The target was a DNA-binding protein from Deinococcus, or possibly one domain of it, with the sequence: MTTHSDYRFPSGEPVPPIMTVADVVRWLGISRDAVYDAIQTGDLPCRKLTRRQYLVTPQAVMAWLEPK

The starting design was a minibinder of 82 residues: SNSKSKKAAEEEEELIDALLDDFLDGLLPMVRKKLPQAKTPEEKQKLKNLIDDFYESFKAKAPPEAAAEAAKSVKVIKDEIS

Predicted starting complex, target first:
């Protein structure tokens, strides 16, 4: 999809193109509650898998955190 | 009030949620590992087939409601692979 998708976990492993909330926390070290809050407010676009689990893309996460 | 029937319904809902969590806990690590390695349309299709195989194993043992919800999750995941 994107022309630049070389995001990596702190371990150096590439982030997957589909991420869970736990993946985002591990990737960026931000609070789990902050991610869930952003999903609930609609600030972080996501795909719902179950009532307990969501998928997000690294692109959506970076857009959500980008300063305006 | 019918507290036994209400309790049984709540326990069934929690069982369905737990089964779905277990399903995704088994499926998502496989997809995370294999998707970055699947570069050709053929490799992506092989990953989709593995997802279908994993789903069919779950479906064979799961209550119908859990199977239906898992199928929705599989469709979302497969769409993201395309």
């Amino acid at each position: 999809m994107t022309t630049h998708s070389d995001y990596r976990f702190p371990s150096g492993e590439p982030v997957p193109p589909i991420m869970t909330v736990a993946d985002v926390v591990r990737w960026l070290g931000i609070s789990r509650d902050a991610v869930y809050d952003a999903i609930q407010t609609g600030d972080l676009p996501c795909r719902k898998l179950t009532r307990r689990q969501y998928l997000v893309t690294p692109q959506a996460v970076m857009a959500w955190l980008e300063p305006k | 009030s019918n507290s036994k029937s209400k309790k049984a319904a709540e326990e069934e809902e929690e069982l369905i949620d737990a089964l779905l969590d277990d399903f995704l806990d088994g499926l998502l690590p496989m997809v995370r590992k294999k998707l970055p390695q699947a570069k050709t349309p053929e490799e992506k299709q092989k990953l989709k087939n593995l997802i279908d195989d994993f789903y069919e194993s779950f479906k064979a043992k799961a209550p119908p409601e859990a199977a239906a919800e898992a199928a929705k999750s599989v469709k979302v995941i497969k769409d993201e692979i395309s």

The site combined strand residues of the target, including Arg47, Leu49, Thr50, Gln53 and Leu55, with loops bearing Pro16, Pro17, Ile18, Arg51 and Arg52. On the binder's first helix, Glu14, Asp17 and Asp21 paired with the two loop arginines, Leu20 and Leu24 lay against the strands, and Arg32 and Leu35 reached the prolines. Its third helix set Ser73, Val76 and Ile77 around target Leu49, and Glu80 beside target Ile18 and Arg47. All structures and binding outcomes were computed, and none was measured.

The first candidate carried S73A, and the verdict was a predicted gain in affinity. Binder Ser73 had touched target Leu49 and hydrogen-bonded to its backbone. Alanine kept the packing without the bond, while binder Glu80 gained a contact with target Leu55. A small nonpolar residue that favors helix may have suited this spot better than a hydroxyl. This candidate became the baseline.

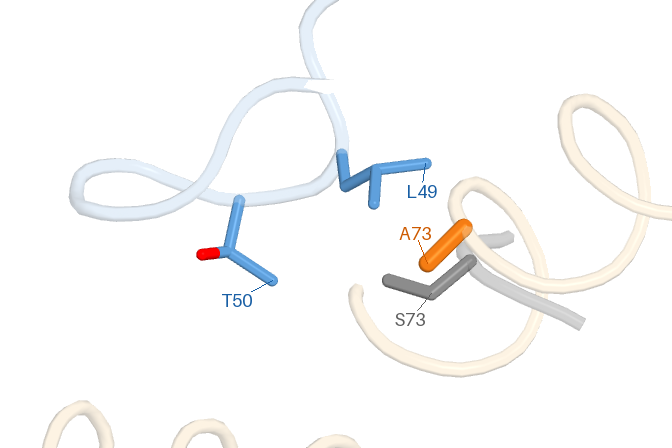
S73A beside target Leu49 and Thr50, with the old side chain in gray, the new one in orange and target residues in blue. These views use one predicted model apiece and draw its polar contacts as dashes; a bond that most other predictions lack is treated as absent in the text.

With P36L+D79H, the binder was predicted to hold the target about as tightly. Leu36 extended the proline's contact with target Pro17 to Pro14 and Pro16, whereas binder position 79 only grazed target Arg47 in either form. Elsewhere, binder Glu80 lost its packing against target Ile18 and Leu55, and binder Arg32 approached the similarly charged target Arg26. Gains and losses may have cancelled, and neither mutation was kept.

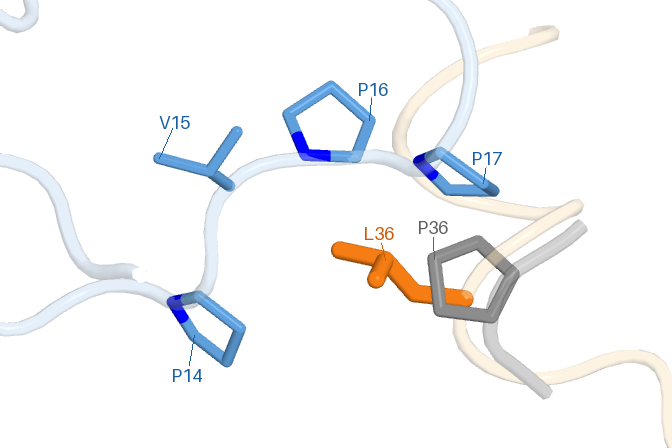
P36L with target Pro14, Val15, Pro16 and Pro17.

For E14A, computed affinity was maintained. Alanine gave up the salt bridge from binder Glu14 to target Arg52 and made no lasting contact in its place. The bridge seemed dispensable, perhaps because other acidic residues on the first helix lay near the same arginine. The baseline stood.

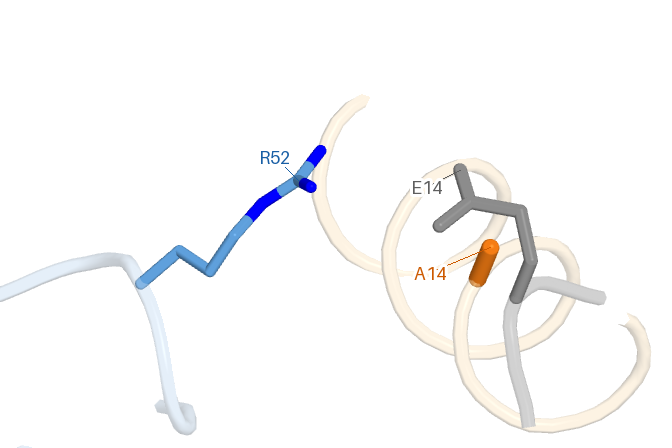
E14A and target Arg52.

It seemed that D17E+A18D left predicted affinity where it was. Binder Glu17 still rested against target Arg51 and Arg52, but exchanged the aspartate's salt bridge to Arg51 for a backbone hydrogen bond with Arg52. Binder Asp18 formed a salt bridge with Arg52, which alanine had scarcely reached. The polar contacts were thus redistributed without evident benefit, and the pair was set aside.

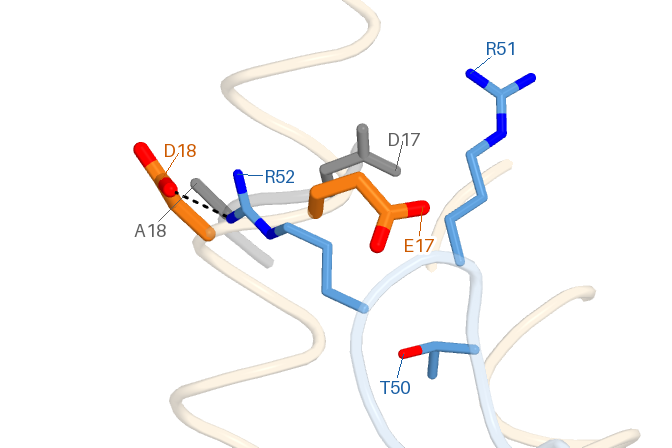
D17E+A18D with target Thr50, Arg51 and Arg52.

The prediction for L24Q was far worse binding. Binder Leu24 had lain against target Leu49 and Gln53, and with glutamine there the binder could not be placed reliably on the target. No new contacts could therefore be interpreted, although a polar amide was plausibly a poor substitute in a contact between two leucines. Leu24 was retained.

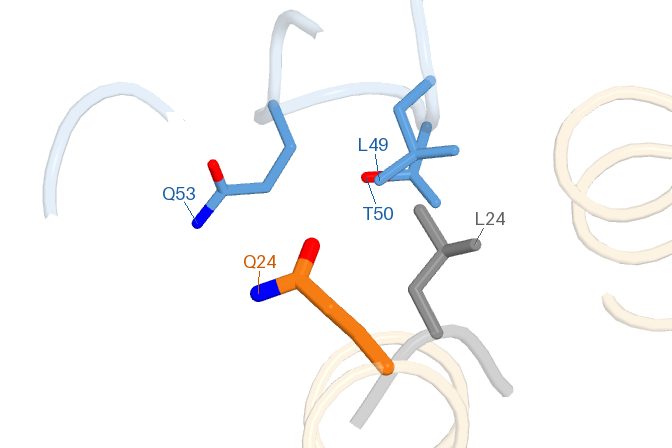
L24Q with target Leu49, Thr50 and Gln53.

When L24F was assessed, the verdict was a large loss of predicted affinity. Phenylalanine met target Leu49 and Gln53 just as leucine had, so the contacts alone did not explain the result. Hydrophobicity was apparently insufficient, and a rigid ring may have fitted less well than a branched chain. The mutation was discarded.

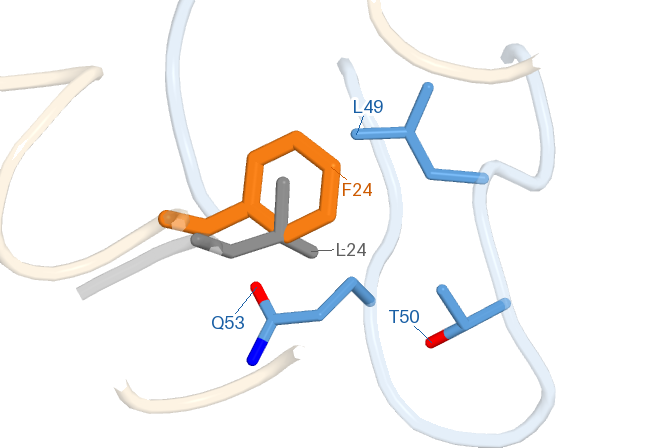
L24F against target Leu49, Thr50 and Gln53.

With A18E, the modelled binder appeared to bind about as tightly as the baseline. Glutamate, like the alanine before it, only brushed target Arg52. An opposite charge nearby did not in itself produce a salt bridge, and Ala18 stayed.

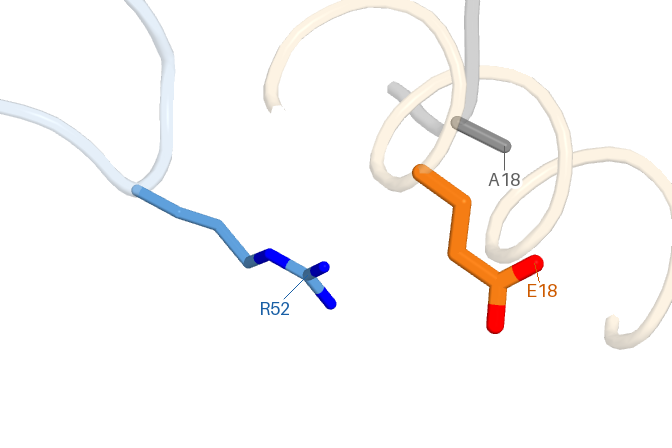
A18E near target Arg52.

For E13D+E80H, computed affinity improved. Binder Glu13 had lacked a stable partner, whereas Asp13 lay against target Arg51 and made both a salt bridge and a backbone hydrogen bond with it. On the third helix, His80 gave up the salt bridge to target Arg47 but remained against Ile18 and Leu55, nonpolar neighbors that may have suited a ring better than a carboxylate. Binder Arg32 also gained a hydrogen bond to the backbone of target Ile18. Neither mutation was tried alone, so the credit could not be divided, and both entered the baseline alongside S73A.

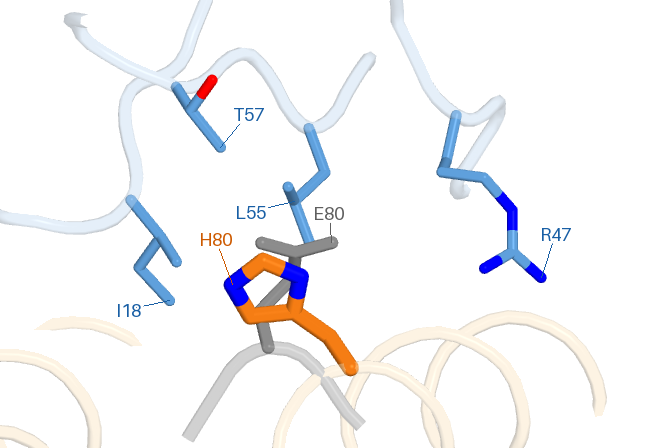
E80H among target Ile18, Arg47, Leu55 and Thr57.

V31Y seemed to leave predicted affinity far lower. Val31, on the binder's first helix, had rested against target Ile18, and the tyrosine variant yielded no dependable arrangement of the complex. The much larger side chain may have lacked room beside the target loop, though no contacts were available to confirm this. Valine was kept.

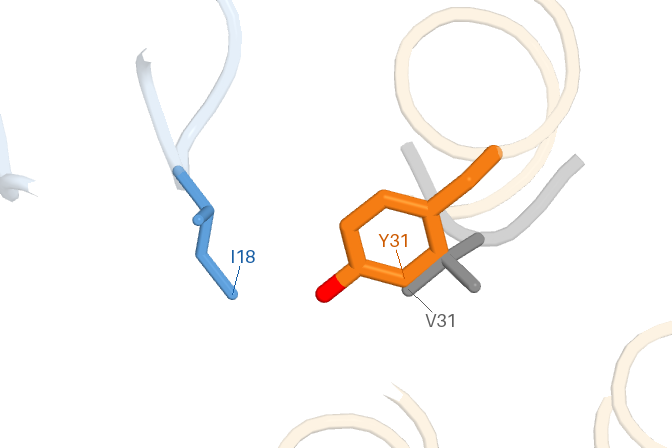
V31Y beside target Ile18.

The call on L35Q was weaker predicted binding. Binder Leu35 made only glancing contact with target Ile18 in this baseline, and glutamine merely skirted Pro17 and Ile18. The adjacent binder Pro36, however, lost its contact with target Pro17. A polar residue may have loosened this end of the helix from the nonpolar loop, and the mutation was dropped.

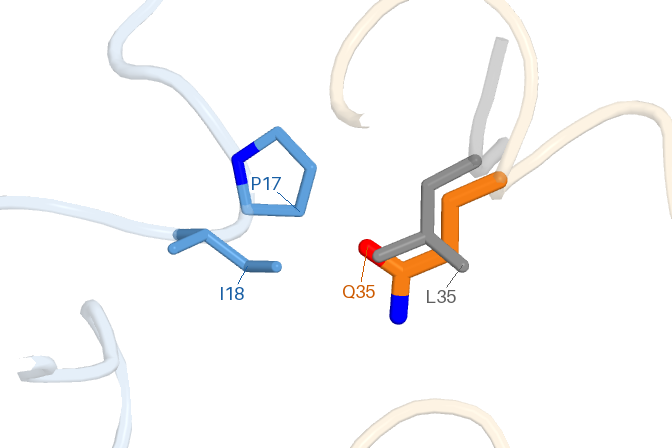
L35Q with target Pro17 and Ile18.

R32N was assessed next, and the verdict was a large predicted gain. Binder Arg32 had touched target Pro16 and Ile18, hydrogen-bonded to the Ile18 backbone and formed a salt bridge with Asp23. Asparagine lost the bridge, preserved the other contacts and added target Pro17. Binder Leu35 now settled against target Ile18, while binder Val31 ceased to do so. The shorter amide probably allowed a closer fit to the loop while still satisfying its backbone. R32N joined the baseline.

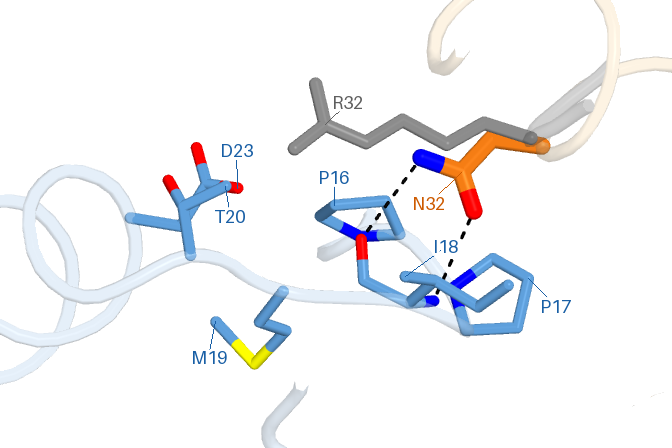
R32N with target Pro16, Pro17, Ile18, Met19, Thr20 and Asp23.

With K4G+S57K, the binder was expected to bind about as tightly as before. Neither position 4, early in the binder's first helix, nor position 57, in its second, engaged the target consistently before or after mutation. That lack of contact fitted the neutral outcome, and the pair was not carried forward.

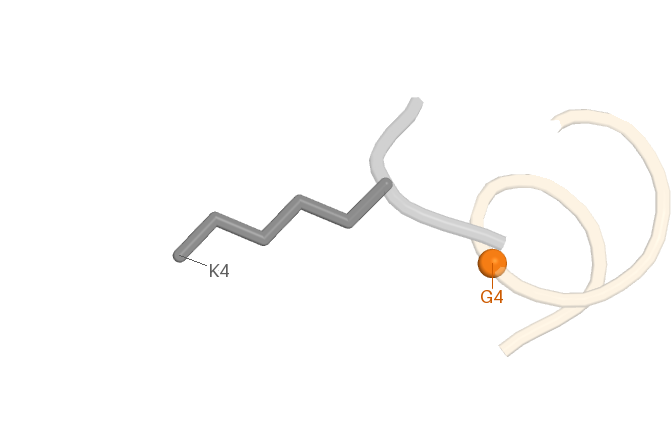
K4G, with the old binder laid onto the new pose and no target residue close enough to be drawn.

For N32V, computed affinity worsened sharply. Valine retained only target Pro16, losing the asparagine's contacts with Pro17 and Ile18 and its hydrogen bond to the Ile18 backbone. Both arginine and asparagine could donate such a bond from the side chain, whereas valine could not, which suggested that compactness alone was not enough here. Asn32 remained.

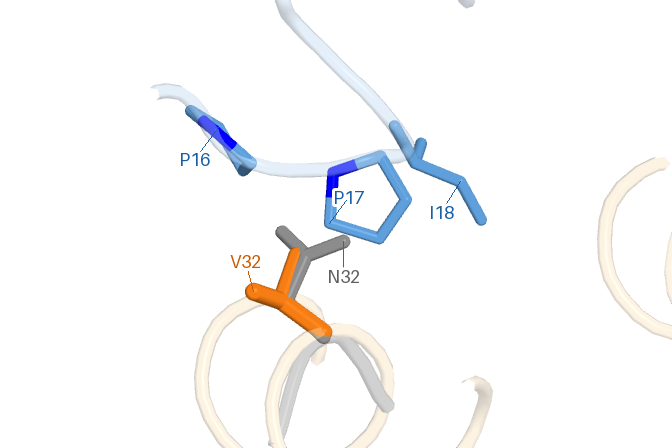
N32V beside target Pro16, Pro17 and Ile18.

It appeared that A73F left predicted affinity much lower. Phenylalanine reached target Thr50 in addition to the Leu49 that alanine touched, but binder Ile77 lost Leu49. On the binder's first helix, Asp17 shifted its packing from target Arg52 to Arg51, and Asp21 lost its salt bridge to Arg52. Changes on both helices suggested that the ring had pushed the binder out of position, and Ala73 was retained.

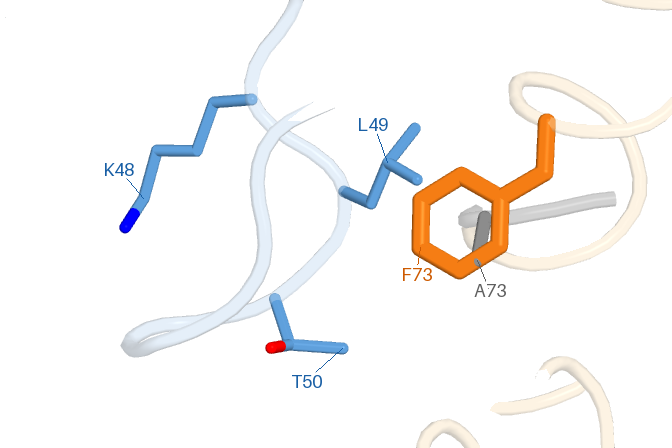
A73F with target Lys48, Leu49 and Thr50.

The prediction for E14D was no appreciable difference in binding. Shortening binder Glu14 to aspartate removed its salt bridge to target Arg52 and left no persistent contact. This agreed with the earlier alanine result that the bridge contributed little, and the baseline was unchanged.

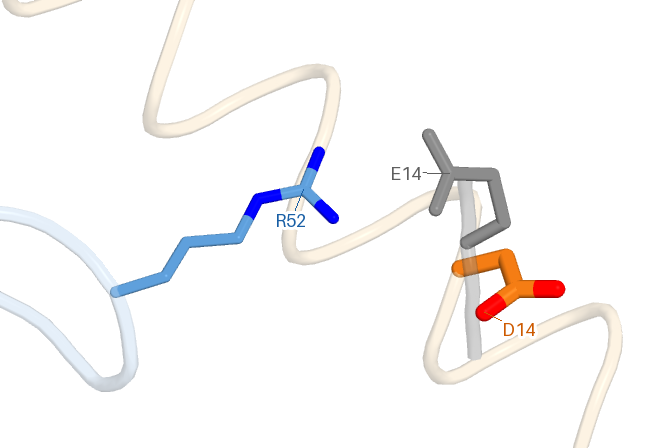
E14D and target Arg52.

On assessment of L24Y, the verdict was a large predicted loss. Tyrosine kept the leucine's contacts with target Leu49 and Gln53 and added Thr50. Binder Asp13 regained a salt bridge to target Arg51, binder Ile16 came against the same arginine, and binder Glu14 lost its bridge to target Arg52. The added contacts did not translate into a better design. As with phenylalanine, an aromatic ring may have been too bulky for the position, and leucine stayed.

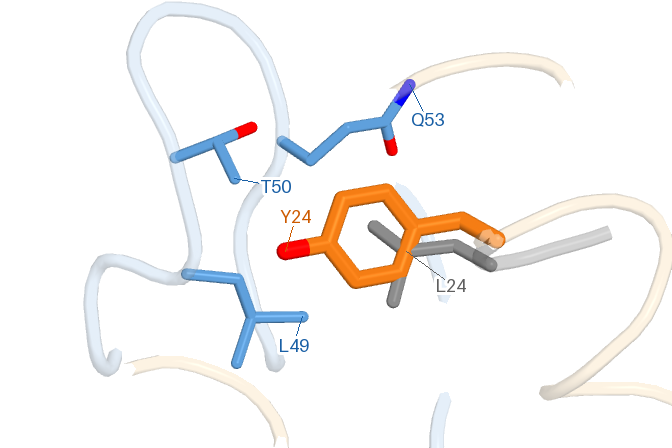
L24Y against target Leu49, Thr50 and Gln53.

With S57K alone, the modelled binder appeared to bind about as tightly. Neither serine nor lysine at this position on its second helix found a steady partner on the target, matching the result obtained together with K4G. The mutation was not adopted.

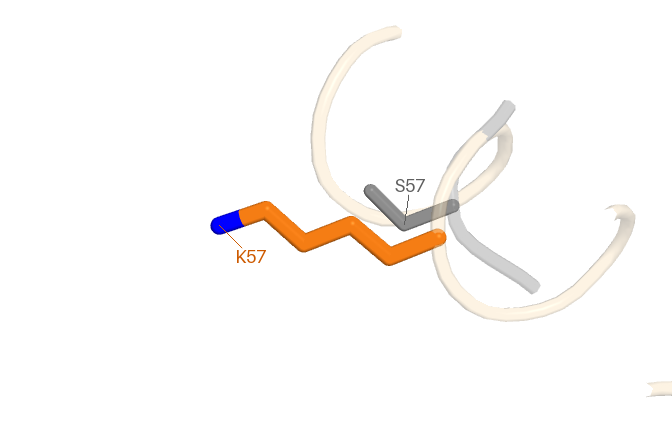
S57K, with no target residue near enough to be drawn.

The best design overall was S73A+E13D+E80H+R32N, which had a confidently modelled interface and was predicted to bind far better than the starting design. Its sequence was: SNSKSKKAAEEEDELIDALLDDFLDGLLPMVNKKLPQAKTPEEKQKLKNLIDDFYESFKAKAPPEAAAEAAKAVKVIKDHIS

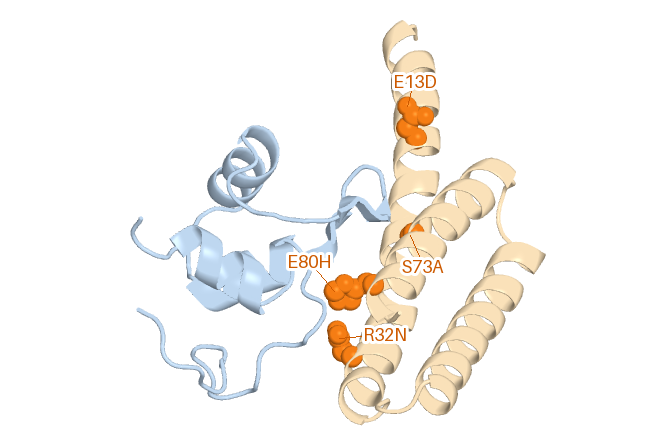
The whole final complex, with the target in pale blue, the binder in pale orange and the side chains that differ from the start as orange spheres.

Taken together, the predictions favored a close, largely aliphatic fit around target Leu49, supplied by binder Leu24, Ala73, Val76 and Ile77, with Leu20 against target Thr50. Position 24 preferred leucine to the polar and aromatic alternatives tried, and position 73 preferred a small nonpolar side chain. Along the target loop from Pro16 to Ile18, they favored a compact hydrogen-bond donor at binder position 32, supported by leucine at 35 and valine at 31. Binder His80 covered target Ile18 and Leu55, although its benefit was established only jointly with Asp13, whose contacts did not persist in the final interface.

Opposite target Arg51 and Arg52, the favored design kept an acidic face, with salt bridges from binder Asp17 and Asp21, but the bridge from position 14 was expendable and extra charge at 18 brought no evident gain. The changes to avoid, by these predictions, were aromatic bulk at binder positions 24, 31 and 73, glutamine in place of Leu24 or Leu35, and a side chain at 32 unable to hydrogen-bond to the target backbone.